Refining a minibinder against a KEOPS Pcc1-like subunit

The target is the KEOPS complex Pcc1-like subunit from Halobacteriales: MSPDGHGDADADAGVAAPADRFPHETVLDLSCDDPEAAALVATSLRQDVSRIDGGRSTAAVAREGTTVQVTIRAADLTALRAGLNTWTSLVDVADRTRRAALD

The starting design is an 86-residue minibinder: MKYSDEEVKEWYEKAEKSLNDDYPEIEQLGIGLEDFAYAFEKMFEDIENAESKEEREKLFERREKLREKFVDKQTKKKVKRLKELL

Computed backbone of the complex, before any changes:
Amino acid sequence: MSPDGHGDADADAGVAAPADRFPHETVLDLSCDDPEAAALVATSLRQDVSRIDGGRSTAAVAREGTTVQVTIRAADLTALRAGLNTWTSLVDVADRTRRAALD
Amino acid sequence: MKYSDEEVKEWYEKAEKSLNDDYPEIEQLGIGLEDFAYAFEKMFEDIENAESKEEREKLFERREKLREKFVDKQTKKKVKRLKELL
Repeated sequence: MSPDGHGDADADAGVAAPADRFPHETVLDLSCDDPEAAALVATSLRQDVSRIDGGRSTAAVAREGTTVQVTIRAADLTALRAGLNTWTSLVDVADRTRRAALD
Repeated sequence: MKYSDEEVKEWYEKAEKSLNDDYPEIEQLGIGLEDFAYAFEKMFEDIENAESKEEREKLFERREKLREKFVDKQTKKKVKRLKELL
């Protein structure tokens, strides 16, 4: 008997994965002018991820080149909307912060 | 899970009062980033459950004012932190 060869999208199923508790997802995409700006934005946003205790939503930050993505997951649609609005505010903070540092 | 809906509503009201009084730091009043996230979840539920368009608009306006003060204070804090590293 072999597994279906299908990975392991849930390889850490023994850990409370966001999808098990937070089935709703949305993504914020940020395009920056250059990789340095994107790196600063991502750094600011990552600081905020560890300060959210995962009540009814969570977030993850990824960066590739000049693009930063914040993936928000939530327990229900109301929490997803609230999380989206919270993270939109944190993106605003990150953008203002990097502009102050780079200008 | 961490706090009841009543406790989050009290933090929302405390945050609003705090942000209006000589702009003290939110964290000094016991309102941190996770408290803000919970308050925002509660505010959004209140907006969704508003009984009239007028009530919904008033709640939305309160939330936007709180958001503006939060963003300003967080930006100033992070800019100061970055400049200390440079």

The site is mostly helical. Target I52, L90, V93 and T97 offer a largely nonpolar surface, bordered by the charged target residues D48, R51, R81 and D92. The starting binder lays its second and third helices across this face. All structures and binding effects described here are computed, not measured.

Each round makes replacements in the template, the best design so far. Target residues are labelled as such, and all others belong to the binder.

Round 1. A37V/E45Y/K78I changes two second-helix residues that only graze the target, along with third-helix K78, which hydrogen-bonds to target S44, forms a salt bridge with target D48 and lies against target V93 and T97. The variant comes out behind in the prediction. V37 rests on target I52, Y45 finds no lasting partner, and I78 keeps only target T97. The missing polar bonds at position 78 probably outweigh the added nonpolar contact.

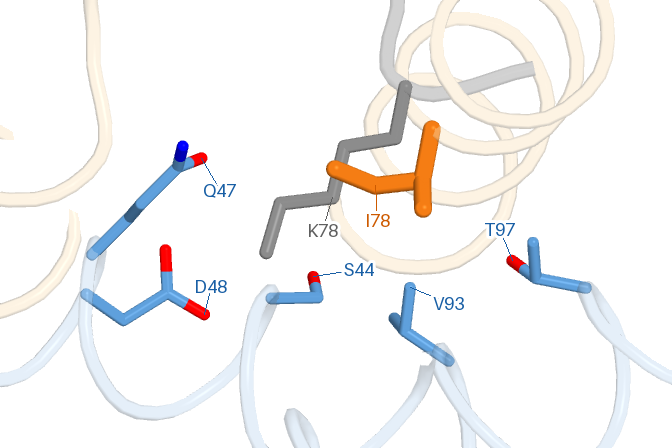
K78I beside target S44, D48, V93 and T97, with the old side chain in gray, the new one in orange and target residues in blue. Here and below, any dashes link polar atoms that lie close in one sampled model; the description keeps to bonds found in a majority of the models.

Round 2. L33V/E34N/K78R again begins from the starting design. On the second helix, L33 touches target D48, R51, I52 and L90, and E34 skims target R51, I52 and D53; K78 holds target S44 and D48. The result is a large predicted gain, and this becomes the template. The binder shifts, V33 sits on target I52 and L90, and N34 hydrogen-bonds to both backbone and side chain of target D53. R78 keeps the lysine's partners. Trading an acid near target D53 for a neutral hydrogen-bond donor plausibly helps, though the three contributions cannot be separated.

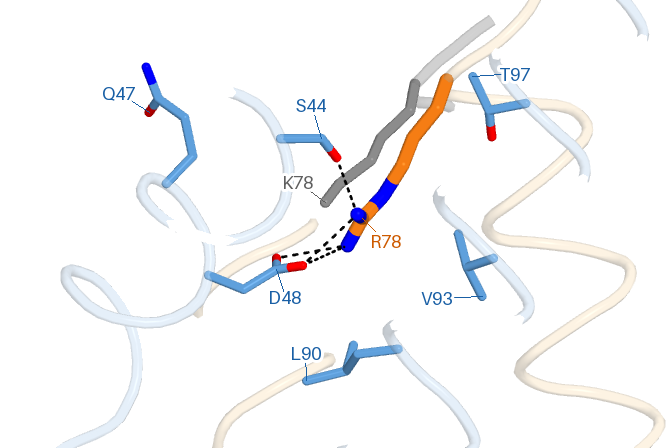
K78R among target S44, D48, V93 and T97.

Round 3. K2L/Q74H alters K2, near the amino terminus and without a stable target contact, and third-helix Q74, which leans on target V93. The pair is predicted to diminish binding. L2 remains unengaged and H74 still meets target V93, while N34 loses its bond to the side chain of target D53. The contacts at the replaced positions do not explain the loss.

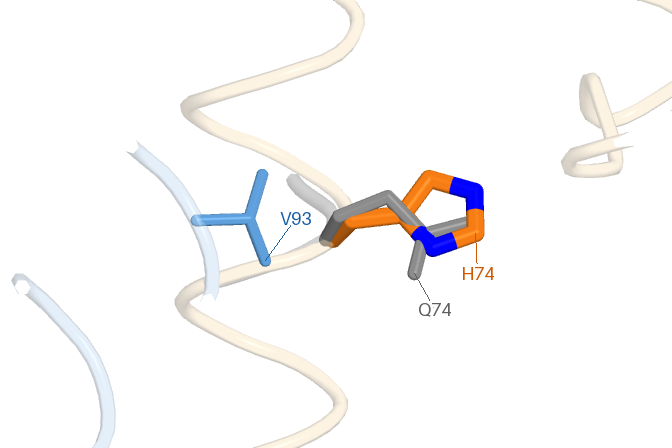
Q74H next to target V93.

Round 4. F36H/E45D/E48I runs along the second helix, where F36 covers target T86 and S89, E45 pairs with target R56, and E48 pairs with target R81. A predicted loss follows. H36 exchanges its packing for a hydrogen bond to target S89, D45 preserves its salt bridge, and I48 merely brushes target T78. One new hydrogen bond seems a poor return for the phenyl ring's contacts and a charge pair.

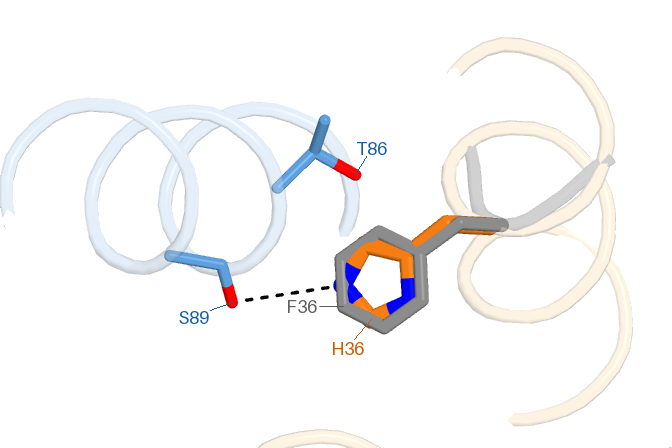
F36H with target T86 and S89.

Round 5. V33I/R78Q enlarges the valine resting on target I52 and L90 and neutralizes the arginine bonded to target S44 and D48. This variant falls far behind in the prediction. The binder moves, and I33 adds contact with target D48. Q78 still lies along target V93 and T97 but makes neither polar bond, suggesting that packing alone is insufficient at position 78.

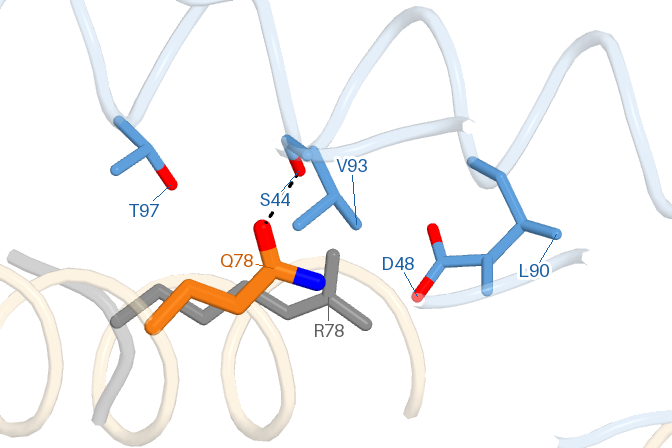
R78Q near target S44, D48, V93 and T97.

Round 6. N34E/E41K/R63Y replaces the asparagine bonded to target D53 and two lightly engaged residues: second-helix E41, near target R56, S57 and A82, and third-helix R63, near target N85. The predicted loss is large. E34 gives up the hydrogen bonds, K41 puts positive charge beside target R56, and Y63 stays marginal. F40 also loses contact with target N85 and T86. Charge repulsion at positions 34 and 41 is a likely contributor.

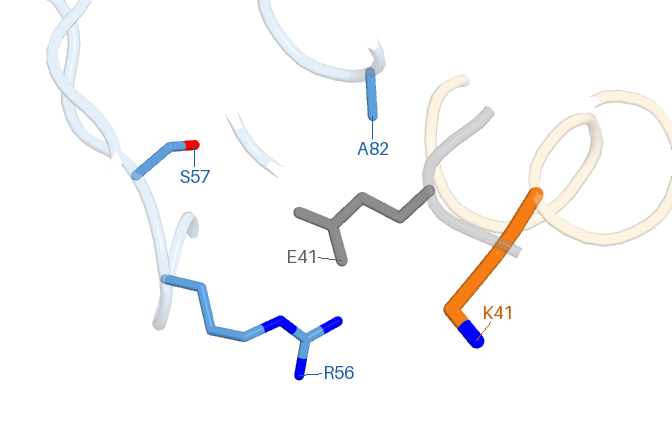
E41K with target R56, S57 and A82.

Round 7. Q74R/L82M modifies the third helix, where Q74 touches target V93 and L82 touches target A101. It is predicted to diminish binding sharply. R74 gains a salt bridge to target D48 but approaches the like-charged target R51, and M82 extends to target T97. The binder shifts and N34 loses a hydrogen bond to target D53. A new salt bridge may be worth little when it brings repulsion and disturbs existing bonds.

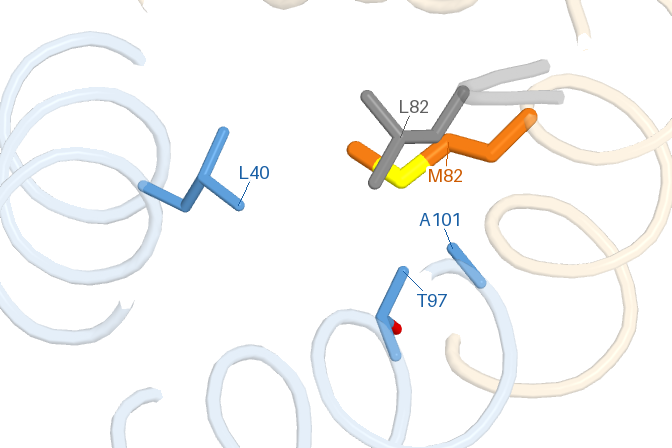
L82M alongside target L40, T97 and A101.

Round 8. E27W/E41Y puts aromatic rings at loop residue E27, which has no steady partner in this template, and at E41, which skirts target R56, S57 and A82. The design comes out behind in the prediction. W27 stays unengaged, while Y41 hydrogen-bonds to target R56 and spreads over target T78, A79 and A82. However, the binder moves and the salt bridge between E45 and target R56 disappears, so accommodating the ring may cost more than it returns.

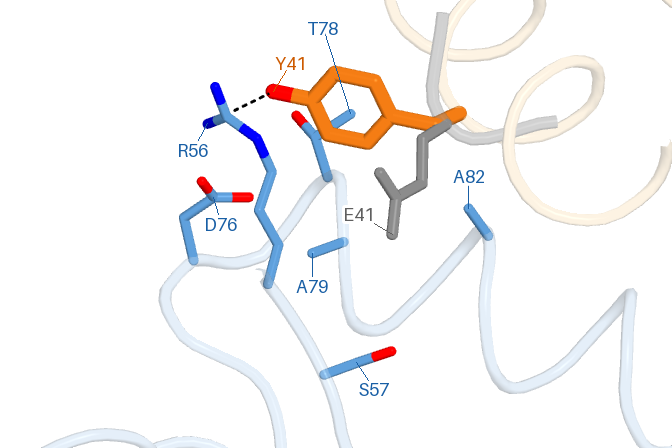
E41Y amid target R56, T78, A79 and A82.

Round 9. E27D/F44L/V79H shortens the same loop residue and changes two packing residues: second-helix F44, on target R81, A82 and N85, and third-helix V79, on target T97 and A100. The outcome is a large predicted loss. The variant cannot be placed reliably on the target, so its contacts are unknown. Disturbing two separate nonpolar patches at once is a possible cause.

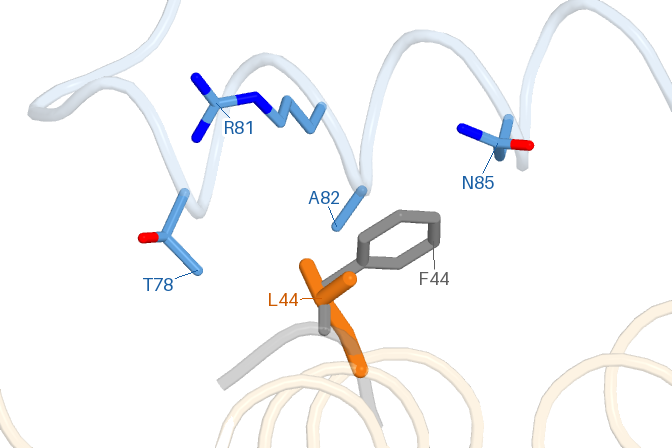
F44L, with the variant overlaid on the template's pose, near target T78, R81, A82 and N85.

Round 10. Q28D/F40N changes a loop residue with no persistent target contact and a second-helix phenylalanine lying on target N85 and T86. The pair is predicted to boost binding, and both replacements enter the template. D28 stays free of the target, while N40 hydrogen-bonds to target T86. A small amide may suit this polar patch better than a phenyl ring, although an effect of D28 cannot be excluded.

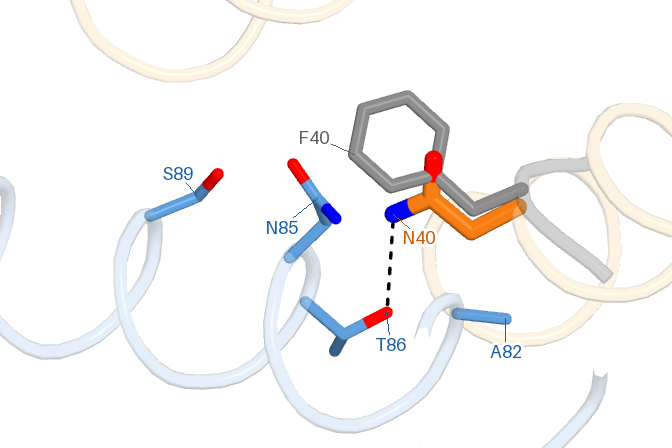
F40N facing target A82, N85, T86 and S89.

Round 11. K2L/Y38K replaces K2, now just grazing target D53, and second-helix Y38, which has no regular target partner. The variant comes out about level in the prediction, and the template stays. L2 makes no lasting contact and K38 hardly reaches target D53, consistent with both positions being peripheral. This also hints that Q74H was the costlier replacement in round 3.

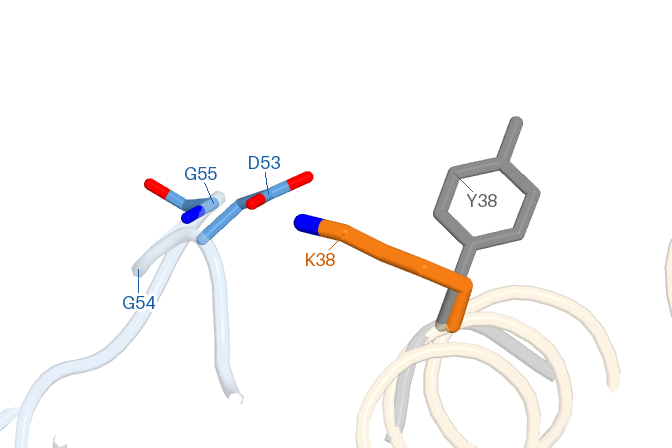
Y38K near target D53, G54 and G55.

Round 12. R67K/R78N exchanges two third-helix arginines. R67 hydrogen-bonds to target S89 and pairs with target D92, much as R78 does with target S44 and D48. The prediction puts this design far behind. K67 only rests on target S89, and N78 only on target T97. Losing both sets of polar bonds probably explains the result; at position 67, lysine keeps the charge without reproducing arginine's reach and bonding geometry.

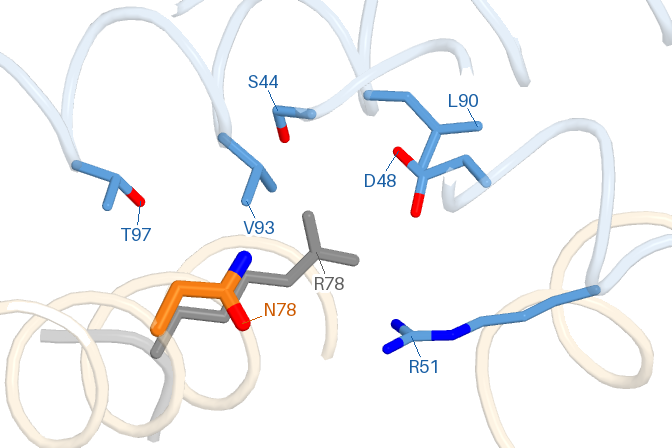
R78N with target S44, D48, R51, V93 and T97.

Round 13. V33L/N34E restores two starting residues while keeping R78. In the template, V33 nestles among target D48, R51, I52 and L90, and N34 touches target I52 and bonds to the backbone of target D53. The reversal brings a predicted loss. L33 has the same partners as valine, but E34 loses the backbone bond, and A37 parts from target I52. Position 34 looks the likelier cause, since a carboxylate cannot donate a hydrogen bond as an amide can.

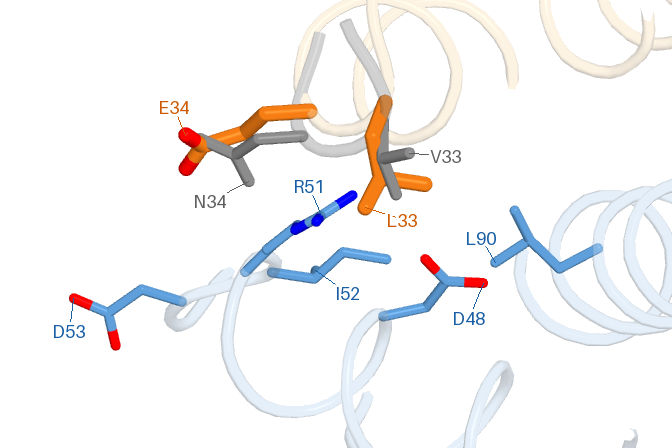
V33L/N34E beside target D48, R51, I52, D53 and L90.

Round 14. R56I/R78L/L86Q changes the binder's own R56, an unengaged third-helix residue, together with R78, bonded to target S44 and D48, and terminal L86, which skims target A101. It is predicted to diminish binding. The binder shifts, I56 and Q86 have no steady partners, and L78 retains only target T97. As with isoleucine in round 1, a hydrocarbon side chain appears unable to stand in for the positive charge.

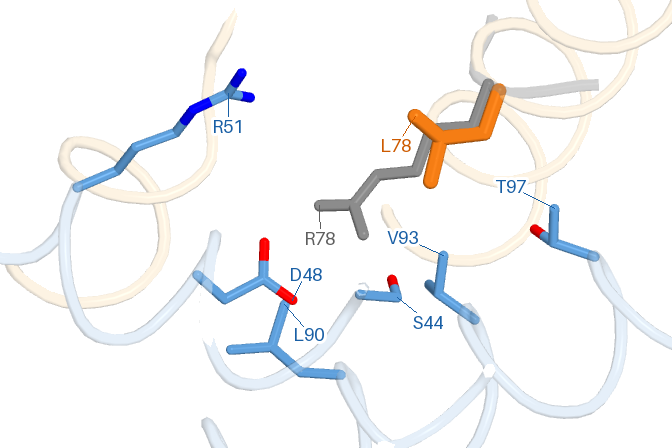
R78L among target S44, D48, V93 and T97.

Round 15. E41K/L86D reverses the charge of E41, which now hydrogen-bonds to the backbone of target R56, and makes an acid of the leucine near target A101. The variant lands behind the template in the prediction. K41 loses the bond, D86 is unengaged, and the repositioned binder no longer pairs E45 with target R56. Together with rounds 6 and 8, this suggests that the target arginine favors acidic neighbors.

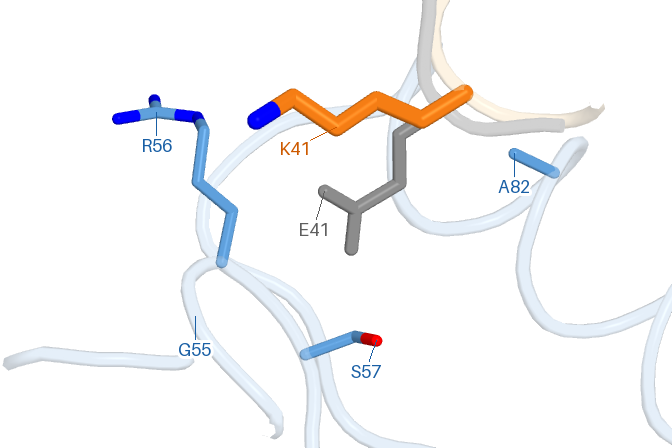
E41K next to target G55, R56, S57 and A82.

Round 16. N34G/F36L/E48V trims three second-helix residues: N34, bonded to target D53; F36, on target T86 and S89; and E48, touching target T78 and paired with target R81. A predicted loss results. The binder shifts, G34 loses the hydrogen bond, L36 keeps only target T86, and V48 keeps only target T78. Each smaller side chain surrenders an interaction, and added packing by N40 and F70 apparently does not compensate.

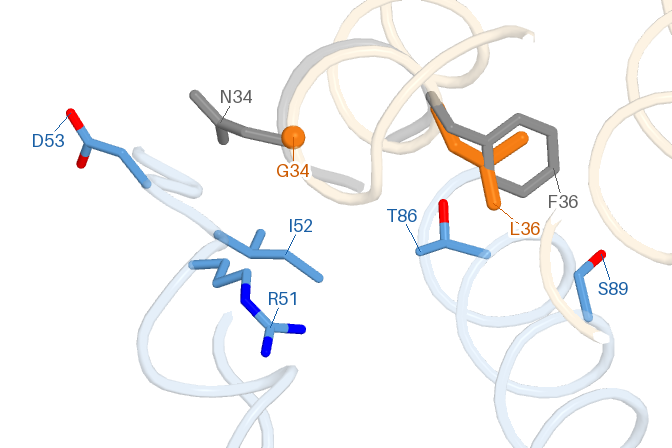
N34G/F36L with target R51, I52, D53, T86 and S89.

Round 17. Y38T/R63Q replaces Y38, still without a stable target contact, and R63, which now hydrogen-bonds to target N85. The design comes out ahead in the prediction and becomes the template. T38 remains unengaged and Q63 keeps a bond to target N85. The new contacts arise on the first helix, where V8 meets target L40 and Y12 meets target T43 and S44. The replacements may indirectly help that helix settle, but their own contacts do not show how.

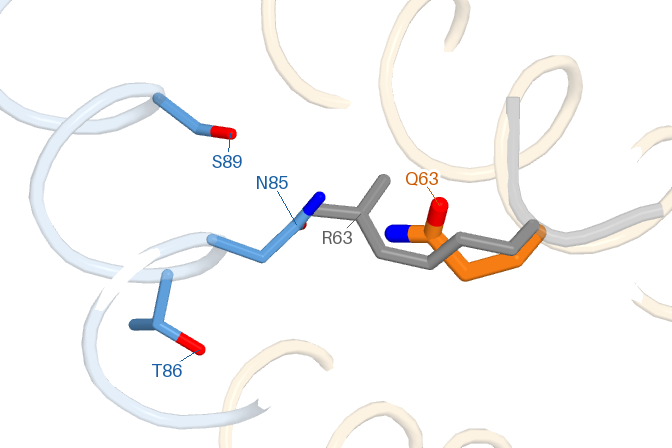
R63Q near target N85, T86 and S89.

The best design overall is that of round 17, which carries Q28D/L33V/E34N/Y38T/F40N/R63Q/K78R and comes out far ahead of the start in the prediction: MKYSDEEVKEWYEKAEKSLNDDYPEIEDLGIGVNDFATANEKMFEDIENAESKEEREKLFERQEKLREKFVDKQTKKRVKRLKELL

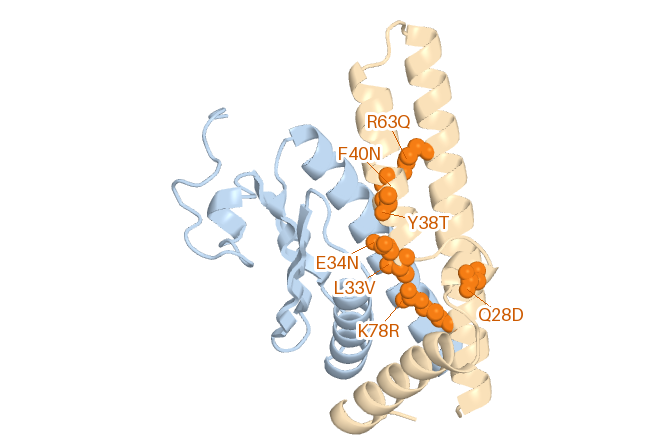
The final complex, with the target in pale blue, the binder in pale orange and side chains that differ from the start as orange spheres.

The final interface is modelled with confidence, and the predictions favor a nonpolar center surrounded by matched polar groups. V33, A37 and F70 cover target I52 and L90, while V71, V79 and L82 follow the target helix from S89 to A101. Phenylalanines at 36 and 44 pack along the same helix, from target R81 to S89. The binder's first helix widens the footprint through V8, W11 and Y12, with salt bridges from D5 to target R63 and from E16 to target R51.

Because replacements come in groups, preferences at single positions remain inferences. The most consistent is a long, positive side chain at 78, arginine in the best design, reaching target S44 and D48. The predictions also favor small amides at 34, for target D53, and at 40, for target N85 and T86, along with acids at 41, 45 and 48 facing target R56 and R81. They lean toward keeping R67 and Q74. They disfavor a neutral residue at 78, an acid at 34, lysine or tyrosine at 41, smaller substitutes for F36, and new contacts that come at the expense of established polar bonds.